This site asks a binder to cover aromatic and aliphatic side chains while accommodating the acidic glutamates beside them, on a surface built from helix, strand and loop. Nonpolar groups favor burial, but burying a polar group costs energy unless a partner replaces the water it loses. The target was a DUF1330 domain-containing protein from Alphaproteobacteria, and the starting design was a 65-residue minibinder. All structures and outcomes described here were predicted by a model, and none was measured in an experiment.

Target sequence: MTQANELEDAALEEATQAIGEGPVVMVNLIRFRDTPNYAHDFAEVKPDSRSGYYEGYVGGFYAACEEVGVTPQLVYAGQRIHSLLAGPDDNWDDIVVVRYESFADLRAILDSDVYACRAKPHRFAVVADWRFIATRTR

Starting binder: MKLSDRALARLFMFRMQMLSAAGYSDDEAEDAARDFFDENHEDYSPEVREILERAIEEFREMRAQ

A model of the two together, with the target as the first chain:
């Protein structure tokens, strides 16, 4: 499970077909590592997982968006206060919801070299578990 | 090769909103947007500067409500 957070090419291809065209709203359920686990040769380490995500990962993600020419829209971001109803695996730390004009836009970001170099190392270092769910507003 | 004015405004807003959601102060969020701009738009025009300032102003107005 150490690589449970990695998006496989096959999963991305299936998602492309299932989602189709048009805007998509991606729901991120995030569980942070207690202590960041950065690769030893990565220069832009952050002191804790939350800063690694919101400063490091989001900073690299933003740079990738500009490189690719895609403009995501934040729908919601929040930190868990308390779970009123939850199973043992349901205590996610943060929920981040982002709208894209298309799934292709999201794929362009994820496939970019800027994302791979500047965003992905932060995500692997700070995210212990992640659910990445495509939805559409009704 | 260059983002439209609207796209640049959206990206500035996105960055500020994400930091605000993480609990950073409005000043810190605005500083991060300015830092990214300064690092990535060296041949910037007066129009781009106005886009940044309008996005910051809009962010402040949203936060004041």
């Amino acid at each position: 499970m150490t690589q449970a957070n990695e998006l496989e090419d096959a999963a991305l291809e299936e998602a492309t077909q299932a989602i189709g065209e048009g805007p998509v709203v991606m729901v991120n359920l995030i569980r942070f590592r207690d202590t960041p686990n950065y690769a030893h040769d990565f220069a832009e380490v952050k002191p804790d997982s939350r800063s690694g995500y919101y400063e490091g990962y989001v900073g690299g993600f933003y740079a990738a968006c500009e490189e690719v020419g895609v403009t995501p829209q934040l729908v919601y971001a929040g930190q868990r206060i308390h779970s009123l109803l939850a199973g043992p695996d349901d205590n996610w730390d943060d929920i981040v919801v982002v709208r894209y004009e298309s799934f292709a836009d999201l794929r362009a970001i994820l496939d970019s070299d800027v994302y791979a170099c500047r965003a992905k190392p932060h995500r692997f270092a700070v995210v212990a578990d992640w659910r990445f769910i495509a939805t559409r507003t009704r | 090769m260059k983002l439209s004015d609207r796209a640049l405004a959206r990206l500035f807003m996105f960055r500020m909103q994400m930091l605000s959601a993480a609990g950073y102060s409005d000043d810190e969020a605005e500083d991060a947007a300015r830092d990214f701009f300064d690092e990535n738009h060296e041949d910037y025009s007066p129009e781009v500067r106005e886009i940044l300032e309008r996005a910051i102003e809009e962010f402040r107005e949203m936060r004041a409500q």

In the starting model, the binder's first helix laid L11, F14 and M18 across a patch that included target Y54, V58, Y62 and L74. Binder Y24 hydrogen-bonded to target E55 from a loop, and F36 in the binder's second helix rested on target Y62, A63 and E66. Each variant was made from the parent sequence, meaning the best binder up to that point.

## Variant 1: position 8

Mutating L to F at position 8 left predicted binding about the same. This first-helix leucine only grazed target E66, and phenylalanine likewise just brushed target Y62 and E66, so the larger side chain apparently found little more to bury. The parent sequence was kept.

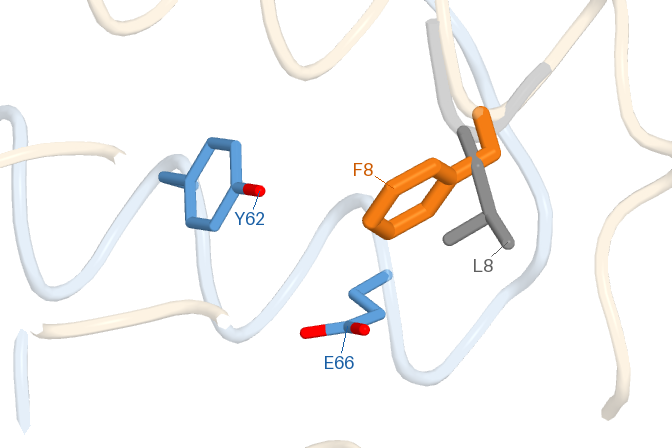
L to F at position 8 near target Y62 and E66, with the old side chain in gray, the new one in orange and target residues in blue. In every panel, a dashed line is a polar contact in that particular model; some don't hold up in repeat predictions, and the text doesn't count them.

## Variant 2: position 24

Y to R at position 24 made no appreciable difference to predicted binding and was not adopted. Tyrosine had leaned on target E55 and hydrogen-bonded to it, whereas arginine formed a salt bridge with it. One polar partner for the carboxylate seemed able to replace another.

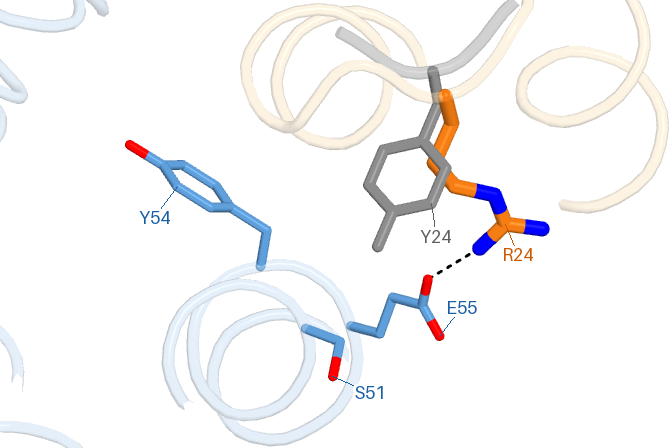
Y to R at position 24, with target S51, Y54 and E55.

## Variant 3: positions 32 and 39

A to V at position 32, together with E to R at position 39, gave a better predicted binder. Neither second-helix position held a persistent contact with the target before or after, so the contacts did not explain the gain, and neither mutation could be credited alone. Both entered the parent sequence.

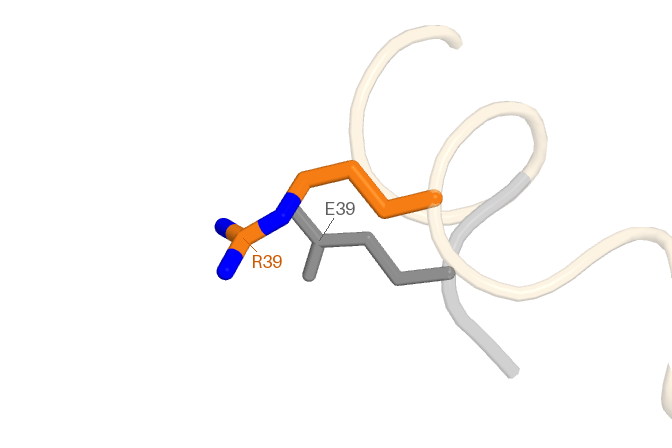
E to R at position 39, with no target residue near enough to be drawn.

## Variant 4: positions 3 and 18

Combining L to E at position 3 with M to Q at position 18 was predicted to destabilize the complex. The loop leucine had rested on target E66 and G69, but glutamate made no lasting contact, perhaps repelled by E66. In the binder's first helix, glutamine kept methionine's contacts with target V58 and L74 but lost Y54 and V96, and it put an amide in nonpolar surroundings. Either mutation could have been responsible, and both were dropped.

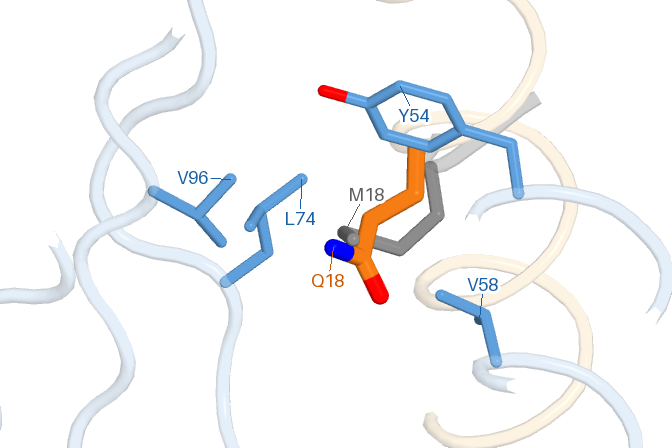
M to Q at position 18, with target Y54, V58, L74 and V96.

## Variant 5: positions 11 and 12

With L to A at position 11 and F to Y at position 12, predicted binding was far weaker. In the parent's first helix, L11 had nestled among target Y62, C65, E66 and T71, while F12 only skimmed target Y62. The variant could not be placed reliably on the target, leaving no new contacts to interpret. Loss of leucine's bulk was the likelier cause, although it was not tested alone. Neither mutation was kept.

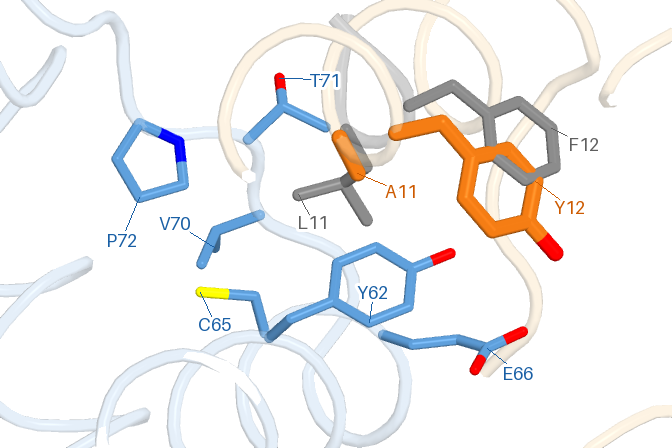
L to A at position 11 and F to Y at position 12, with target Y62, C65, E66 and T71.

## Variant 6: position 14

F to Q at position 14 was expected neither to help nor to hurt. The first-helix phenylalanine had pressed against target F61, P72, L74 and V98. Glutamine instead lay along target Q73 and L74 and hydrogen-bonded to the backbone of P72 and L74. The new polar bonds may have roughly repaid the lost nonpolar burial, and the parent sequence retained phenylalanine.

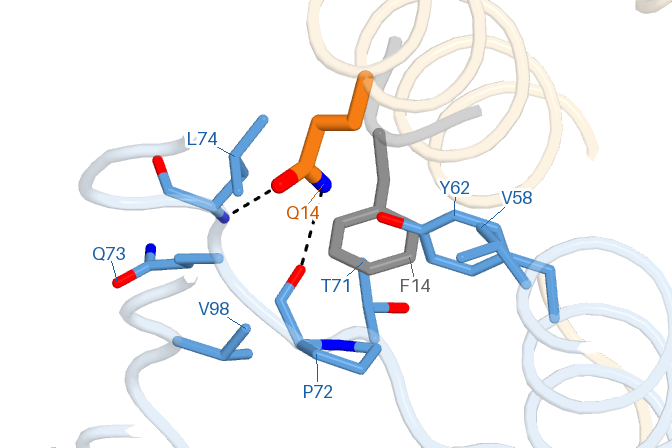
F to Q at position 14, with target P72, Q73, L74 and V98.

## Variant 7: position 15

Changing R to Y at position 15 was predicted to stabilize the complex. Both residues hydrogen-bonded from the first helix to the backbone of target E55, but arginine lay against target Y62, whereas tyrosine covered V58 and G59. A flat ring plausibly suited the helix surface left open by glycine. Binder L19 and V32 also gained contact with target E55, as did binder F36 with target G59. The tyrosine was carried forward.

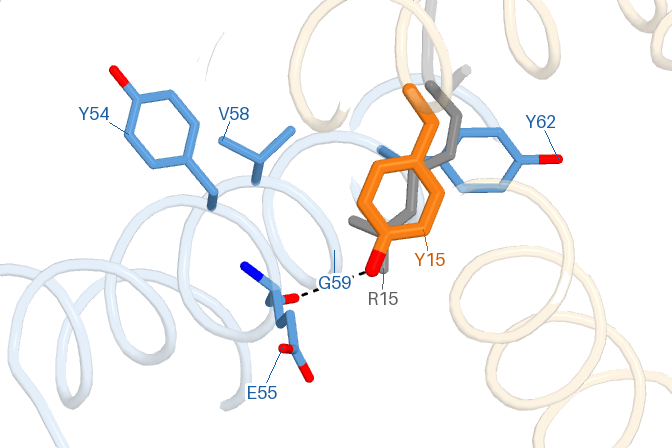
R to Y at position 15, with target E55, V58, G59 and Y62.

## Variant 8: position 44

Predicted binding was stronger after mutating Y to A at position 44. Neither side chain at this loop position engaged the target consistently, so the contacts offered no explanation. Alanine joined the parent sequence.

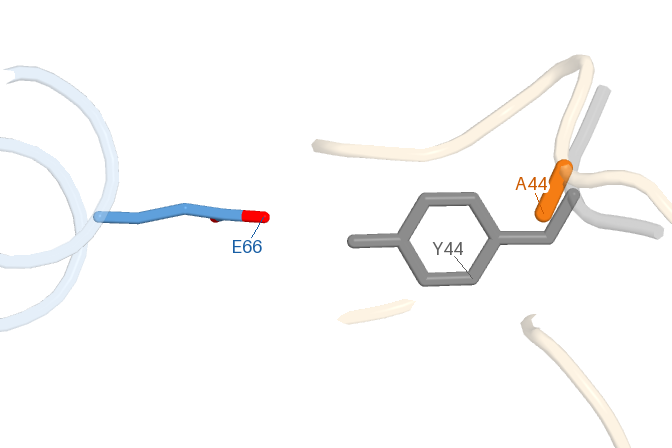
Y to A at position 44, with target E66.

## Variant 9: position 14

F to Q at position 14, now in a parent carrying Y15 and A44, produced a better predicted binder and was adopted. Glutamine again gave up the ring's contacts with target F61 and V98 for hydrogen bonds to the backbone of target P72 and L74. This time, binder Y15 also gained hydrogen bonds to the backbone of target Y54 and G59. Since the same mutation had been neutral earlier, its value appeared to depend on the rest of the binder, possibly because glutamine let the neighboring tyrosine settle more closely.

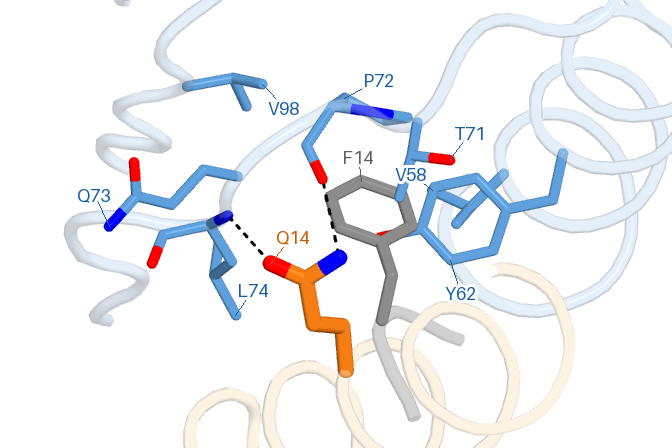
F to Q at position 14, with target V58, Y62, P72, Q73, L74 and V98.

## Variant 10: positions 2 and 41

K to R at position 2 plus H to R at position 41 made a poorer predicted binder. Both sat in binder loops. Lysine had no regular target partner, and its replacement only glanced off target E66. At position 41, a hydrogen bond to that glutamate became a salt bridge, while binder L8 lost contact with it. Extra positive charge near an acid evidently did not guarantee a gain, and the pair was discarded.

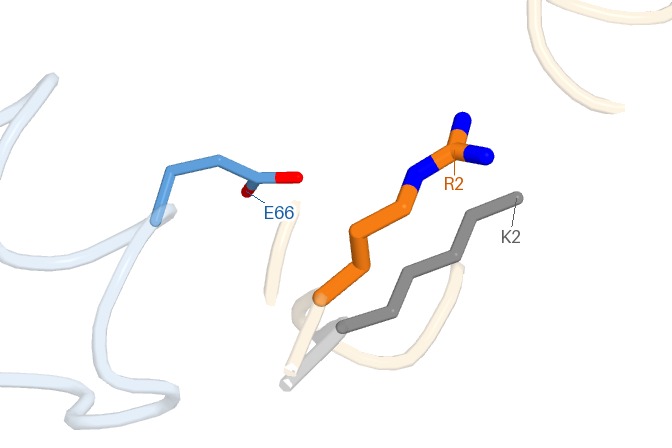
K to R at position 2, with target E66.

## Variant 11: position 1

M to G at position 1 was expected to help, and it became part of the parent sequence. Both residues made only marginal contact with target E66. However, binder K2 gained a backbone-to-backbone hydrogen bond with that glutamate, and binder H41 now packed against it. A small, flexible first residue may have let the end of the chain approach the target.

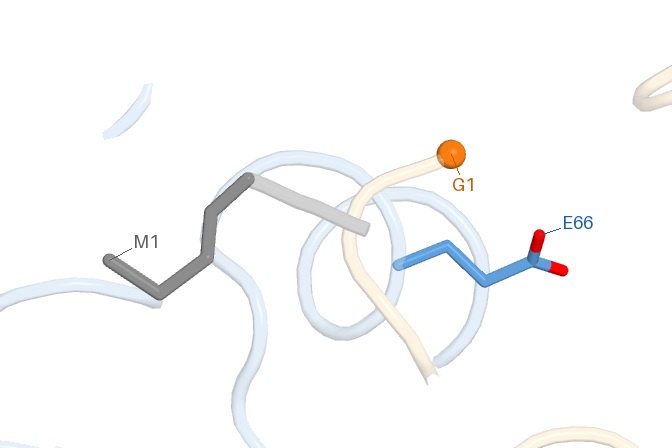
M to G at position 1 near target E66, with the old binder overlaid on the new pose.

## Variant 12: position 24

Y to I at position 24 was predicted to destabilize the complex severely and was rejected. Isoleucine still touched target E55 but lost tyrosine's hydrogen bond to it and its contact with target Y54. Binder Y15 also lost its bonds to the backbone of target Y54 and G59. As arginine had been tolerated here in an earlier parent, the position probably needed a long side chain with a polar tip for target E55 more than it needed a ring.

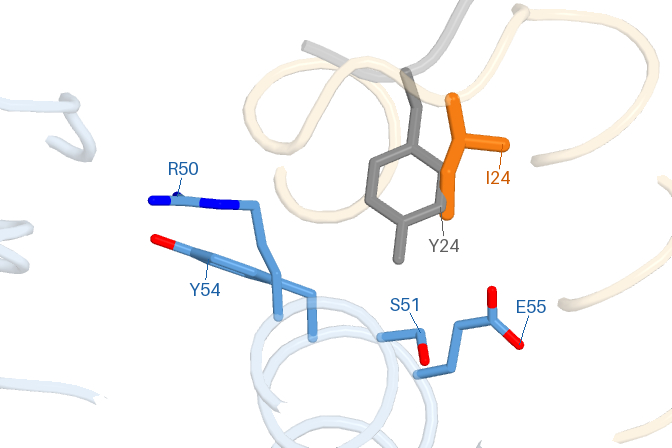
Y to I at position 24, with target R50, S51, Y54 and E55.

## Variant 13: position 2

On its own, K to R at position 2 left predicted binding essentially unchanged and was not kept. The lysine residue had hydrogen-bonded to the backbone of target E66 and E67, while arginine only brushed target E66 and G69, so those bonds seemed dispensable. This cast suspicion on the position 41 mutation in variant 10, although the parent sequence had changed in between.

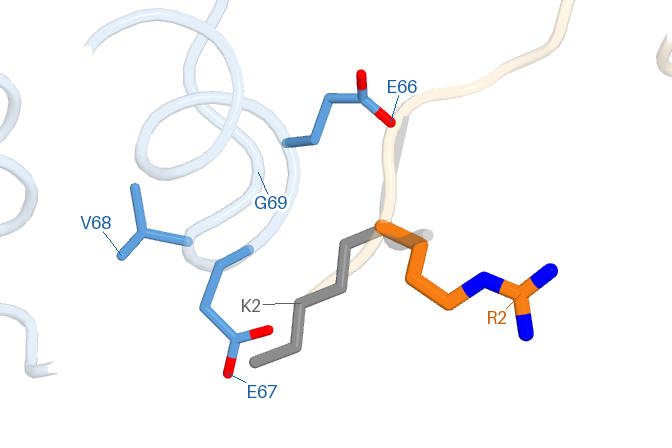
K to R at position 2, with target E66, E67, V68 and G69.

## Variant 14: position 7

A to Q at position 7 gave a comparable predicted binder. Alanine in the first helix had sat against target T71, which the longer glutamine scarcely contacted. The amide found no hydrogen-bond partner on the target, and alanine stayed.

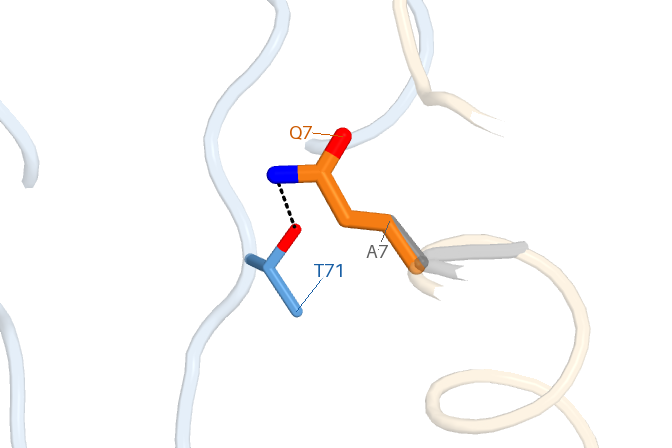
A to Q at position 7, with target T71.

## Variant 15: positions 11 and 41

Pairing L to V at position 11 with H to R at position 41 was expected to hurt. Leucine had reached target Y62, E66 and P72, but the shorter valine reached only Y62. Arginine again replaced histidine's hydrogen bond to target E66 with a salt bridge, and binder L8 again lost contact there. Both positions had figured in earlier losses, so the cost could not be assigned to either. The parent sequence stood.

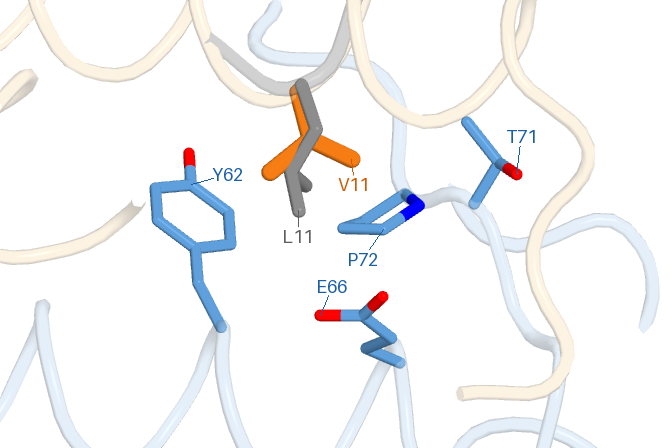
L to V at position 11, with target Y62, E66, T71 and P72.

## Variant 16: position 21

Predicted binding held level with A to Y at position 21. Tyrosine kept this first-helix position's contact with target A77 and added L74, and binder R39 no longer sat near the like charge of target R118. These apparent advantages brought no net gain, for reasons the contacts did not reveal, and the mutation was left out.

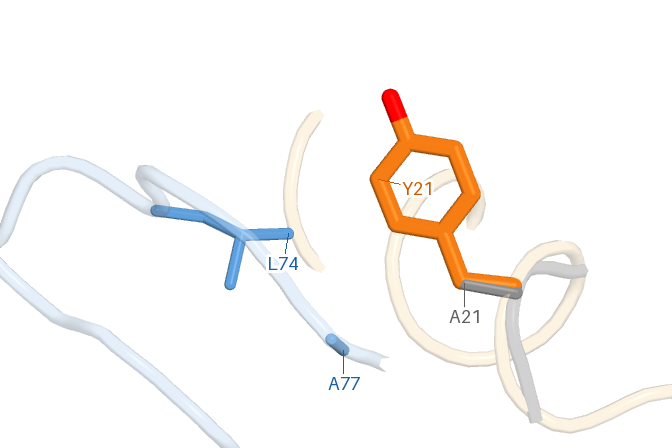
A to Y at position 21, with target L74 and A77.

## The final design

The best design was variant 11, a far better predicted binder than the start, with a confidently modelled interface. It carried the new residues G1, Q14, Y15, V32, R39 and A44. In this model, binder V32 rested on target E55 and binder R39 formed a salt bridge with target E44, contacts not seen when those mutations were introduced.

Final binder: GKLSDRALARLFMQYMQMLSAAGYSDDEAEDVARDFFDRNHEDASPEVREILERAIEEFREMRAQ

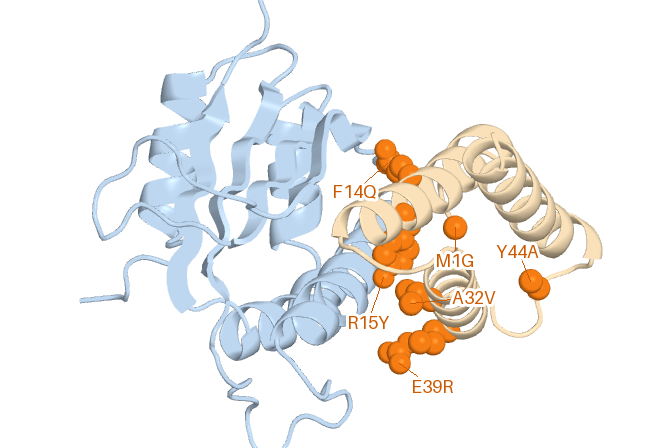
The final complex, with the target in pale blue, the binder in pale orange and side chains that differ from the start as orange spheres.

## What the target wants

The predictions favored a binder helix that combined nonpolar packing with hydrogen bonds to the target's backbone. Binder L11 and M18 supplied long nonpolar side chains, the former for target Y62 and P72 and the latter for target Y54, V58 and L74. Tyrosine at position 15 covered target V58 and G59 while bonding to that helix's backbone. Glutamine at position 14 bonded to the backbone of target P72 and L74, but helped only once binder Y15 and A44 were present.

Around this core, the models favored a hydrogen-bond donor for target E55 at position 24, where tyrosine and arginine performed alike, and small residues at positions 1 and 44. Binder F36, never varied, provided an aromatic cover for target Y62 and A63, while binder L3 and H41 met target E66.

The clearest thing to avoid was a purely nonpolar side chain such as isoleucine at position 24. The predictions also argued against shortening position 11, placing an acid at 3 or an amide at 18, and using arginine at 41, although each of those warnings came only from paired mutations.